Nanobody design against a DUF2958 domain-containing protein

The target was a DUF2958 domain-containing protein from Bacillota.

Target sequence: MKLITKELEKLFEKYPIGSQDGLAGKAKVIAKFFNPTGVGTWIITEGNKLENGDYEMFGYCHLGDDEMAELGYVMLSELENLKLPFGLKVERDLYMPKDCDLIQAMKTTGITPPSYMLEDYEKEQNNDNMDYDY

Starting nanobody, numbered sequentially along the chain: QVQLQESGGGLVQAGGSLRLSCAASGTIFDPDIMGWYRQAPGKQREWVAGIRSDGITDYADFVKGRFTISRDNAKNTVFLQMNSLKPEDTAVYYCNRIRLGNPLGNAPWGKGTQVTVSS

The two are predicted to dock like this:
């Protein structure tokens, strides 16, 4: 399947690398990619199109273990070139909720968000509300 | 709903052999693709071998030539013959289906079967 659609290209223009620094779990999700063999999920929040047509992407990289999952970088070409059993390829999740943030995408995917991200997520929402009180 | 039961693990010396079994039960045994996976402590779960309904097999490079996946349609069972075992093969072994289009379609995982290879 085609991993990057014209709709996603517009989202990458809106959310280049660095554009969501400091948002952590509140960062908006561009796309979720997954390995259909049951290992590997990439929830992408930022990305840049390179001159060669590749994409440098940033997001939550979960390779089957909640404790080892982390925010990191992955190239579109790395996902496209991943050698999977039976000639299978990385797929894009077609059922991801529209306009969701990273925490929401993790929860609807069945990935357990790390505790530090949940605590900061709730704390940042409370602090934002309290700023209006001053 | 498909239920999967792994068995046949144990303790074996390096160079030895084990045969794992995966019994499938439930409403429909989906014949598309069955796979064996393993997870060592502190490591990520990794695919080991797979078999399609038409009998075509595929293997991870680290087990090719040593492991053989097979199936018995009459018993609704998939096997993993593990020869020339090495200490690095020590892990909990799981079977599951490979389902396309839905990243949650491979759940749930069974309890697995422990394989321990001593030096």
């Amino acid at each position: 399947m085609k991993l990057i659609t014209k709709e996603l290209e517009k989202l990458f223009e809106k959310y280049p690398i660095g554009s969501q620094d400091g948002l952590a779990g509140k960062a908006k999700v561009i796309a979720k990619f997954f390995n259909p063999t049951g290992v590997g999920t990439w929830i992408i929040t930022e990305g840049n199109k390179l001159e060669n047509g590749d994409y440098e992407m940033f997001g939550y990289c979960h390779l089957g273990d909640d404790e080892m999952a982390e925010l990191g970088y992955v190239m579109l070409s790395e996902l496209e070139n991943l050698k999977l059993p039976f000639g299978l390829k990385v797929e894009r999740d077609l059922y991801m909720p529209k306009d969701c943030d990273l925490i929401q995408a993790m929860k609807t995917t069945g990935i357990t968000p790390p505790s530090y991200m949940l605590e900061d997520y709730e704390k940042e929402q409370n602090n934002d509300n309290m700023d209006y009180d001053y | 709903q498909v239920q999967l039961q792994e068995s046949g693990g144990g303790l074996v010396q390096a160079g030895g052999s084990l045969r794992l079994s995966c019994a499938a039960s439930g409403t429909i045994f989906d014949p598309d693709i069955m796979g064996w996976y393993r997870q060592a402590p502190g490591k990520q779960r990794e695919w080991v071998a797979g078999i399609r309904s038409d009998g075509i097999t595929d293997y991870a490079d680290f087990v090719k030539g040593r492991f053989t996946i097979s199936r018995d349609n009459a018993k609704n069972t998939v096997f993993l013959q593990m020869n020339s075992l090495k200490p690095e093969d020590t892990a909990v072994y799981y079977c599951n289906r490979i389902r396309l289009g839905n990243p949650l379609g491979n759940a749930p995982w069974g309890k697995g079967t422990q394989v321990t290879v001593s030096s």

All structures, and every judgment of whether a change strengthened, weakened or preserved binding, were computed rather than measured.

The first trial changed the binder's glycine 50 to phenylalanine and leucine 100 to tyrosine, and predicted binding went down. In the starting design, Gly50 in CDR2 had grazed the target's Phe86, while Leu100 in CDR3 rested against the target's Pro36 and Leu88. The variant could not be placed reliably. Either new ring may have been too bulky, and the start remained the working design.

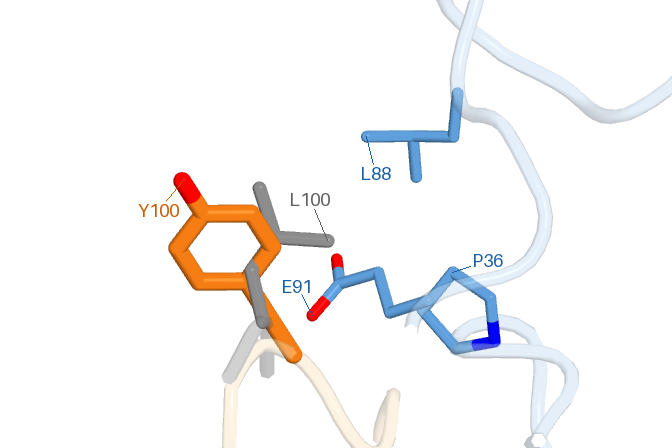
Leucine 100 to tyrosine near the target's Pro36, Leu88 and Glu91, with the old side chain gray, the new one orange and target residues blue. The close-ups each come from a single predicted structure, whose polar contacts are dashed; the discussion ignores those that don't recur across predictions.

For arginine 52 to methionine with proline 103 to leucine, the predicted effect on binding was unfavorable. Arg52 in CDR2 had lain against the target's Phe86, and Pro103 in CDR3 against its Phe34 and Asp93. No dependable pose emerged. Proline restrains the backbone, so its removal may have loosened the loop, though the methionine could also have been responsible.

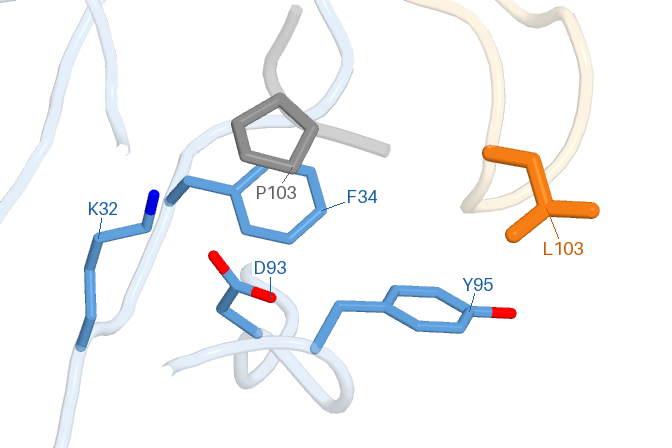
Proline 103 to leucine, overlaid on the earlier pose near the target's Lys32, Phe34, Asp93 and Tyr95.

With isoleucine 98 to serine and asparagine 102 to aspartate, both in CDR3, predicted affinity came out ahead. Ile98 had packed against the target's Pro36 and Thr37, which serine only brushed, and position 102 grazed the target's Phe34 before and after. The binder's Arg99, however, gained packing on Phe34 and a hydrogen bond to the backbone of the target's Asn35. A smaller residue at 98 may have let the loop settle differently. This became the working design.

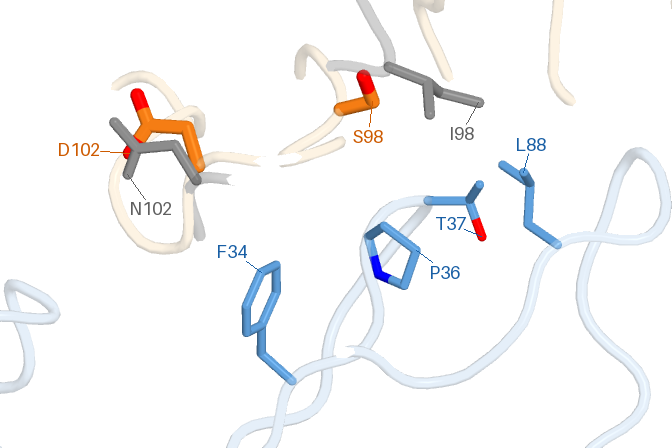
Isoleucine 98 to serine and asparagine 102 to aspartate, with the target's Phe34, Pro36, Thr37 and Leu88.

Under arginine 52 to lysine and leucine 104 to phenylalanine, the modelled interaction was about the same. Lysine, also long and positively charged, kept the packing on the target's Phe86. In CDR3, Leu104 had packed on the target's helical Thr108 and Thr109, whereas phenylalanine only skimmed that area. The binder's Pro103 gained contact with the target's Tyr95, while Arg99 lost its hydrogen bond. These shifts may have cancelled, and neither change was kept.

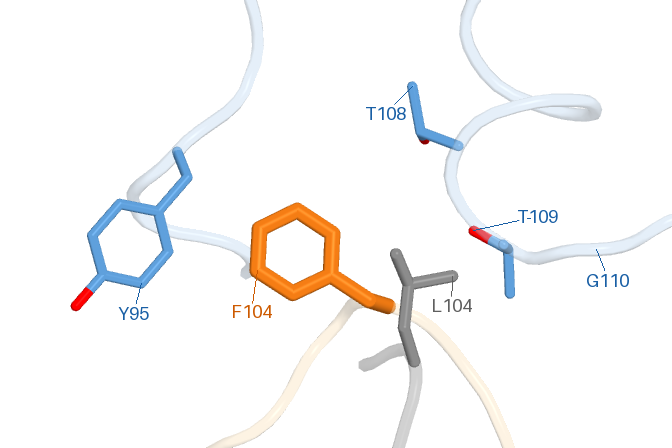
Leucine 104 to phenylalanine beside the target's Tyr95, Thr108, Thr109 and Gly110.

The binder with arginine 52 to leucine and glycine 105 to isoleucine was a stronger predicted hit than the working design. Leucine kept a nonpolar contact with the target's Phe86. Gly105 in CDR3 had made no lasting contact, but isoleucine packed on the target's His62, Thr109 and Ile111 and formed a backbone-to-backbone hydrogen bond with Thr109. This new anchor plausibly helped outweigh the loss of the binder's Arg99 contacts and its Tyr37 hydrogen bond to the target's Thr37. Both changes were carried forward.

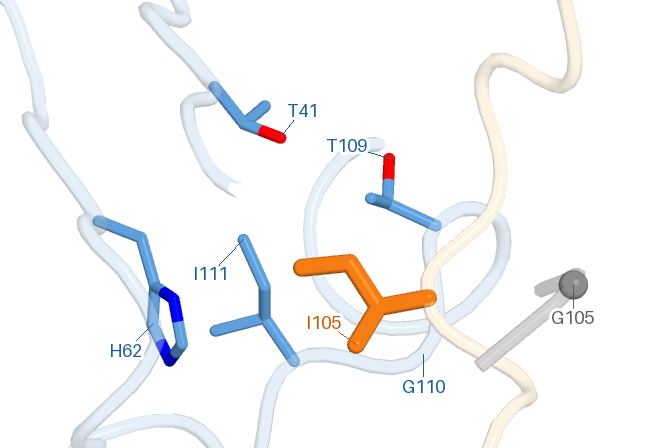
Glycine 105 to isoleucine, with the old binder overlaid on the new pose near the target's His62, Thr109 and Ile111.

When aspartate 58 was changed to serine and glycine 101 to isoleucine, predicted binding fell sharply. Asp58 in CDR2 had packed on the target's Phe86 and hydrogen-bonded to its backbone. Gly101 in CDR3 had made a backbone-to-backbone hydrogen bond with the target's Pro36. The variant had no reliable pose. Serine may have been too short, or isoleucine unable to adopt glycine's backbone shape.

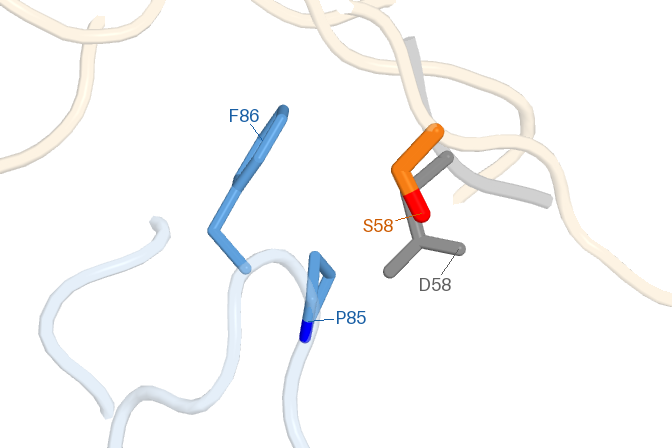
Aspartate 58 to serine beside the target's Pro85 and Phe86.

For isoleucine 51 to glycine with proline 103 to leucine, the computed effect was strongly unfavorable. Position 51 in CDR2 still only grazed the target's Phe86. Leu103 kept proline's packing on the target's Phe34 and Asp93 and its backbone hydrogen bond to the target's Lys32. The contacts did not explain the drop, although both changes could have made the binder floppier.

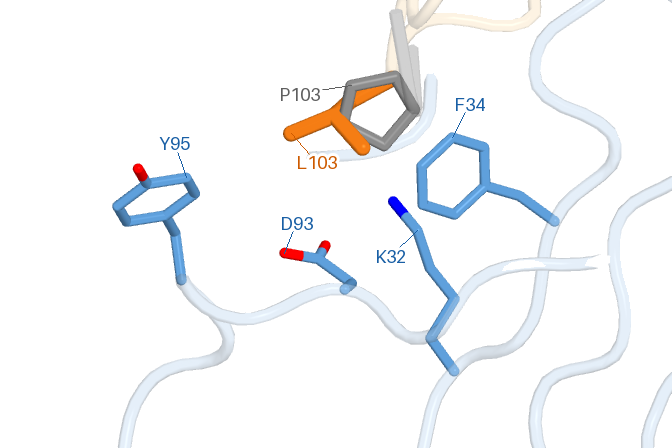
Proline 103 to leucine with the target's Lys32, Phe34, Asp93 and Tyr95.

With serine 98 to arginine and aspartate 102 to lysine, predicted affinity came out far behind. Ser98 had lightly touched the target's Thr37 and Gly38, and Asp102 its Phe34 and Pro36. No trustworthy pose was found. Long, positive side chains may have fitted poorly against this uncharged patch.

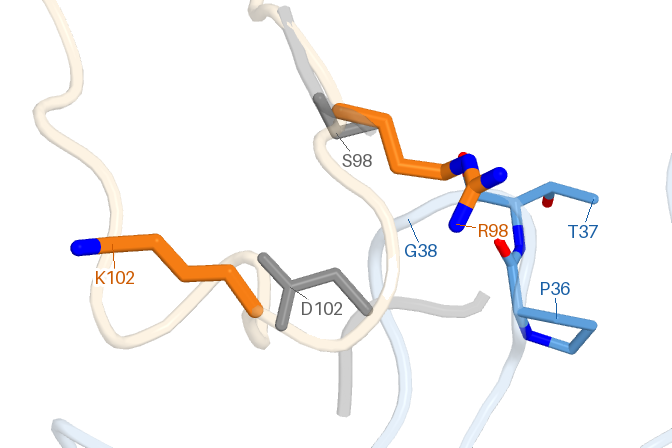
Serine 98 to arginine and aspartate 102 to lysine, overlaid on the earlier pose near the target's Pro36, Thr37 and Gly38.

Under isoleucine 33 to arginine and glycine 101 to isoleucine, the modelled interaction was heavily disfavored. Ile33 in CDR1 had packed on the target's Thr37 and Phe86, and Gly101 had bonded to the backbone of the target's Pro36. The variant's placement was uncertain. Arginine may have brought charge into a largely nonpolar contact, but isoleucine 101 had also appeared in an earlier setback.

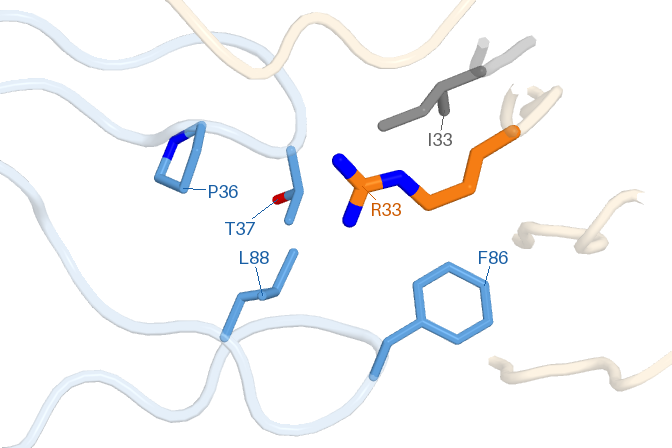
Isoleucine 33 to arginine near the target's Pro36, Thr37, Phe86 and Leu88.

The binder with glycine 101 to serine and leucine 104 to glycine was a weaker predicted hit. Ser101 lost the bond to the target's Pro36. Position 104 traded packing on the target's Thr109 for a backbone hydrogen bond to its Lys32, a bond that the binder's Pro103 lost. The binder's Leu100 also came away from the target's Thr37 and Leu88, suggesting that CDR3 had shifted.

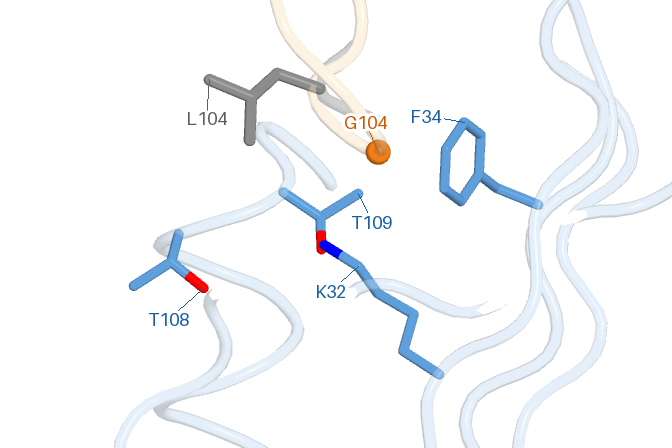
Leucine 104 to glycine with the target's Lys32, Phe34, Thr108 and Thr109.

When glycine 50 was changed to glutamine and isoleucine 105 to lysine, predicted binding dropped steeply. Gly50 had sat just within reach of the target's Phe86, and Ile105 against its His62, Thr109 and Ile111. No convincing pose remained. Glutamine may have lacked room, and lysine's charge probably suited isoleucine's nonpolar contact poorly.

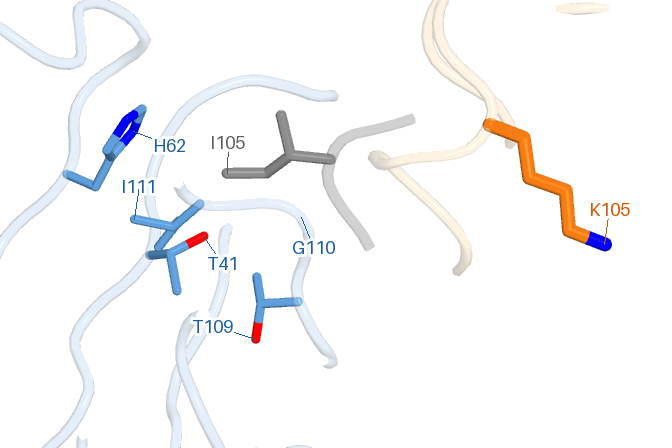
Isoleucine 105 to lysine, overlaid on the earlier pose near the target's His62, Thr109 and Ile111.

For leucine 104 to isoleucine with asparagine 106 to proline, the predicted effect was favorable. Ile104 only brushed the target's Thr109, where leucine had packed. Asn106 in CDR3 had lacked a steady partner, whereas proline packed on the target's Gly38 and Val39. The binder's Ile105 also reached the target's Gly110, although Leu100 lost the target's Leu88. Proline may have both added nonpolar contact and stiffened the loop. This became the working design.

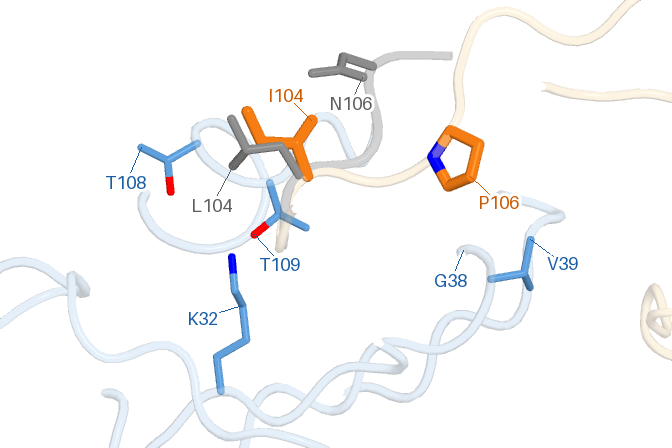
Leucine 104 to isoleucine and asparagine 106 to proline, with the target's Gly38, Val39, Thr108 and Thr109.

With serine 98 to tyrosine and glycine 101 to valine, predicted affinity came out far behind. In the working design, Ser98 hydrogen-bonded to the backbone of the target's Thr37, whereas tyrosine packed on Thr37 and the adjacent Gly38. Val101 lost the bond to the target's Pro36. The binder's Pro103 lost its bond to the target's Lys32, and Ile105 left the target's Thr109. Contacts gained elsewhere apparently could not compensate for a displaced loop.

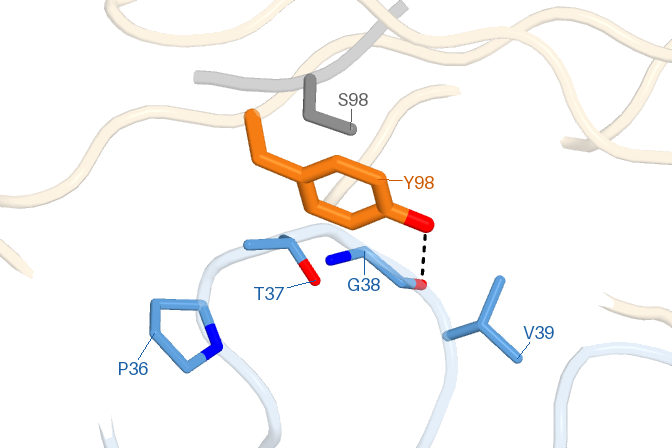
Serine 98 to tyrosine beside the target's Pro36, Thr37, Gly38 and Val39.

Under isoleucine 33 to histidine and isoleucine 51 to phenylalanine, the modelled interaction was strongly disfavored. Ile33 had packed on the target's Thr37, while Ile51 hardly touched the target's Phe86. The variant could not be positioned with confidence. Histidine may have spoiled the packing, or phenylalanine may have disturbed the binder's own fold.

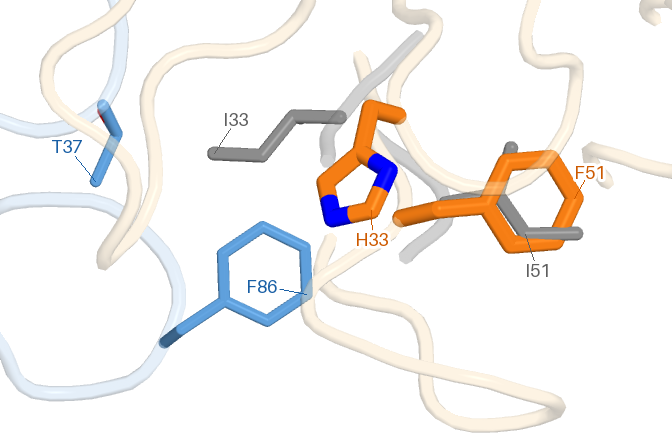
Isoleucine 33 to histidine and isoleucine 51 to phenylalanine, overlaid on the earlier pose near the target's Thr37 and Phe86.

The binder with isoleucine 56 to threonine and isoleucine 105 to glycine was a much weaker predicted hit. Thr56 in CDR2 still packed on the target's Phe86. Gly105 gave up the packing on the target's Thr109, Gly110 and Ile111, along with the backbone bond to Thr109, and merely grazed its Gly38. Losing that anchor was the likelier cause.

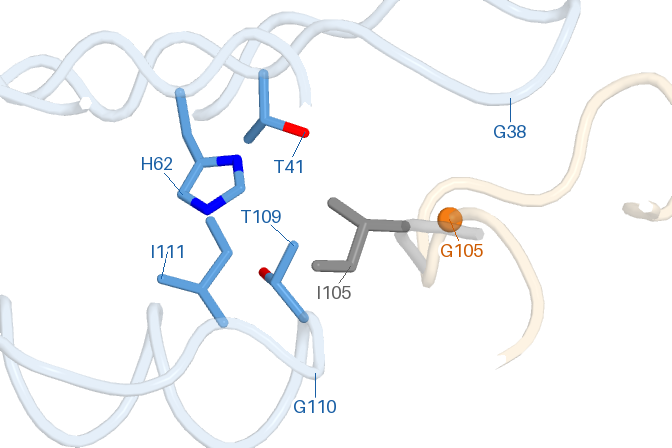
Isoleucine 105 to glycine with the target's Gly38, Thr109, Gly110 and Ile111.

When glycine 101 was changed to leucine and isoleucine 105 to serine, predicted binding fell a long way. Leu101 lost the bond to the target's Pro36, and Ser105 kept only a faint touch on the target's Thr109. The binder's Pro103 lost its bond to the target's Lys32, and Pro106 left the target's Gly38 and Val39. Much of CDR3 appeared to have lost its grip.

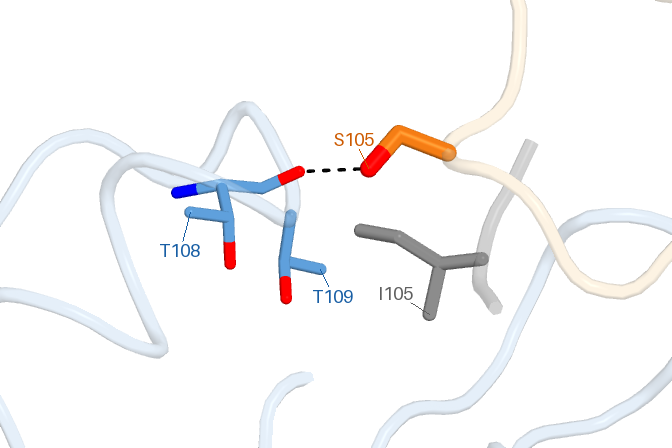
Isoleucine 105 to serine, with the old binder overlaid on the new pose near the target's Thr108 and Thr109.

For glycine 50 to tyrosine with aspartate 58 to arginine, the computed effect was strongly unfavorable. Both positions had faced the target's Phe86, with Asp58 bonded to its backbone. No reliable pose was obtained. Tyrosine may have crowded the site, and arginine's side chain could not accept a hydrogen bond as aspartate's can.

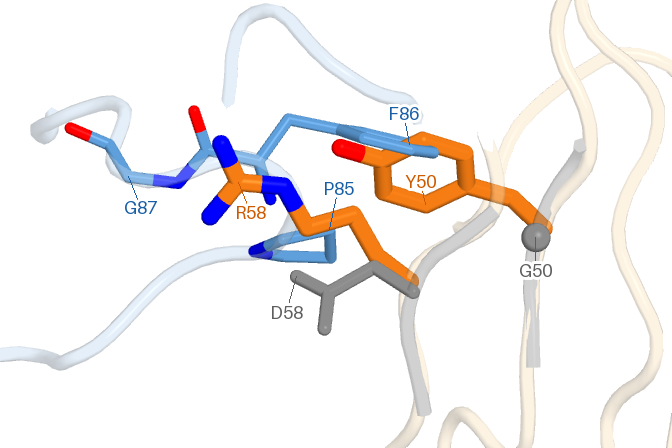
Aspartate 58 to arginine and glycine 50 to tyrosine, overlaid on the earlier pose near the target's Pro85, Phe86 and Gly87.

The best design overall carried Leu52, Ser98, Asp102, Ile104, Ile105 and Pro106. It was predicted to bind far better than the start, with a confidently modelled interface.

Final sequence: QVQLQESGGGLVQAGGSLRLSCAASGTIFDPDIMGWYRQAPGKQREWVAGILSDGITDYADFVKGRFTISRDNAKNTVFLQMNSLKPEDTAVYYCNRSRLGDPIIPAPWGKGTQVTVSS

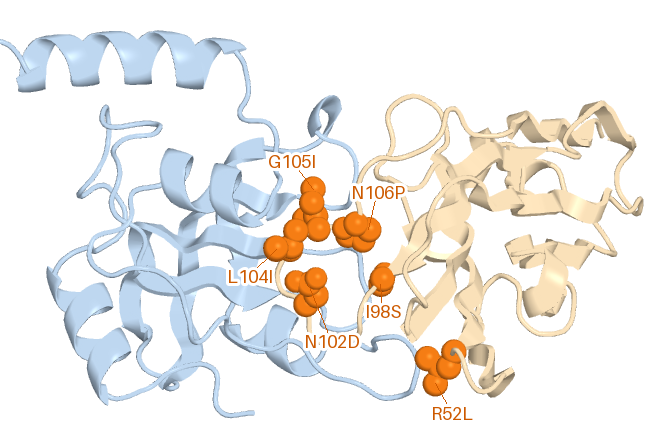
The final complex, with the target pale blue, the binder pale orange and side chains that differ from the start as orange spheres.

The predictions favored a CDR3 that combined backbone hydrogen bonds with compact nonpolar packing. That meant a small, polar Ser98 at the target's Thr37, Gly101 at its Pro36, and Pro103 at its Lys32, Phe34 and Asp93. They also favored hydrophobic Ile105 against the target's Thr109 to Ile111, and Pro106 on its Gly38 and Val39.

Outside CDR3, the favored design put the binder's Leu52, Ile56 and Asp58 around the target's Phe86, and Ile33 on the target's Thr37. The framework contacts were never varied. They included the binder's Tyr37 and Trp109 on the target's Val39, Trp47 on its Pro85, Gln39, Gln44 and Arg45 along its Leu63 to Met68 stretch, and a salt bridge from Asp61 to its Lys83.

The predictions argued against any side chain at the binder's positions 50 and 101, bulk at 98, leucine at 103, small or charged residues at 105, and the replacements tried at 33, 51 and 58. Every change was tested in a pair, so these single-position preferences remain inferences.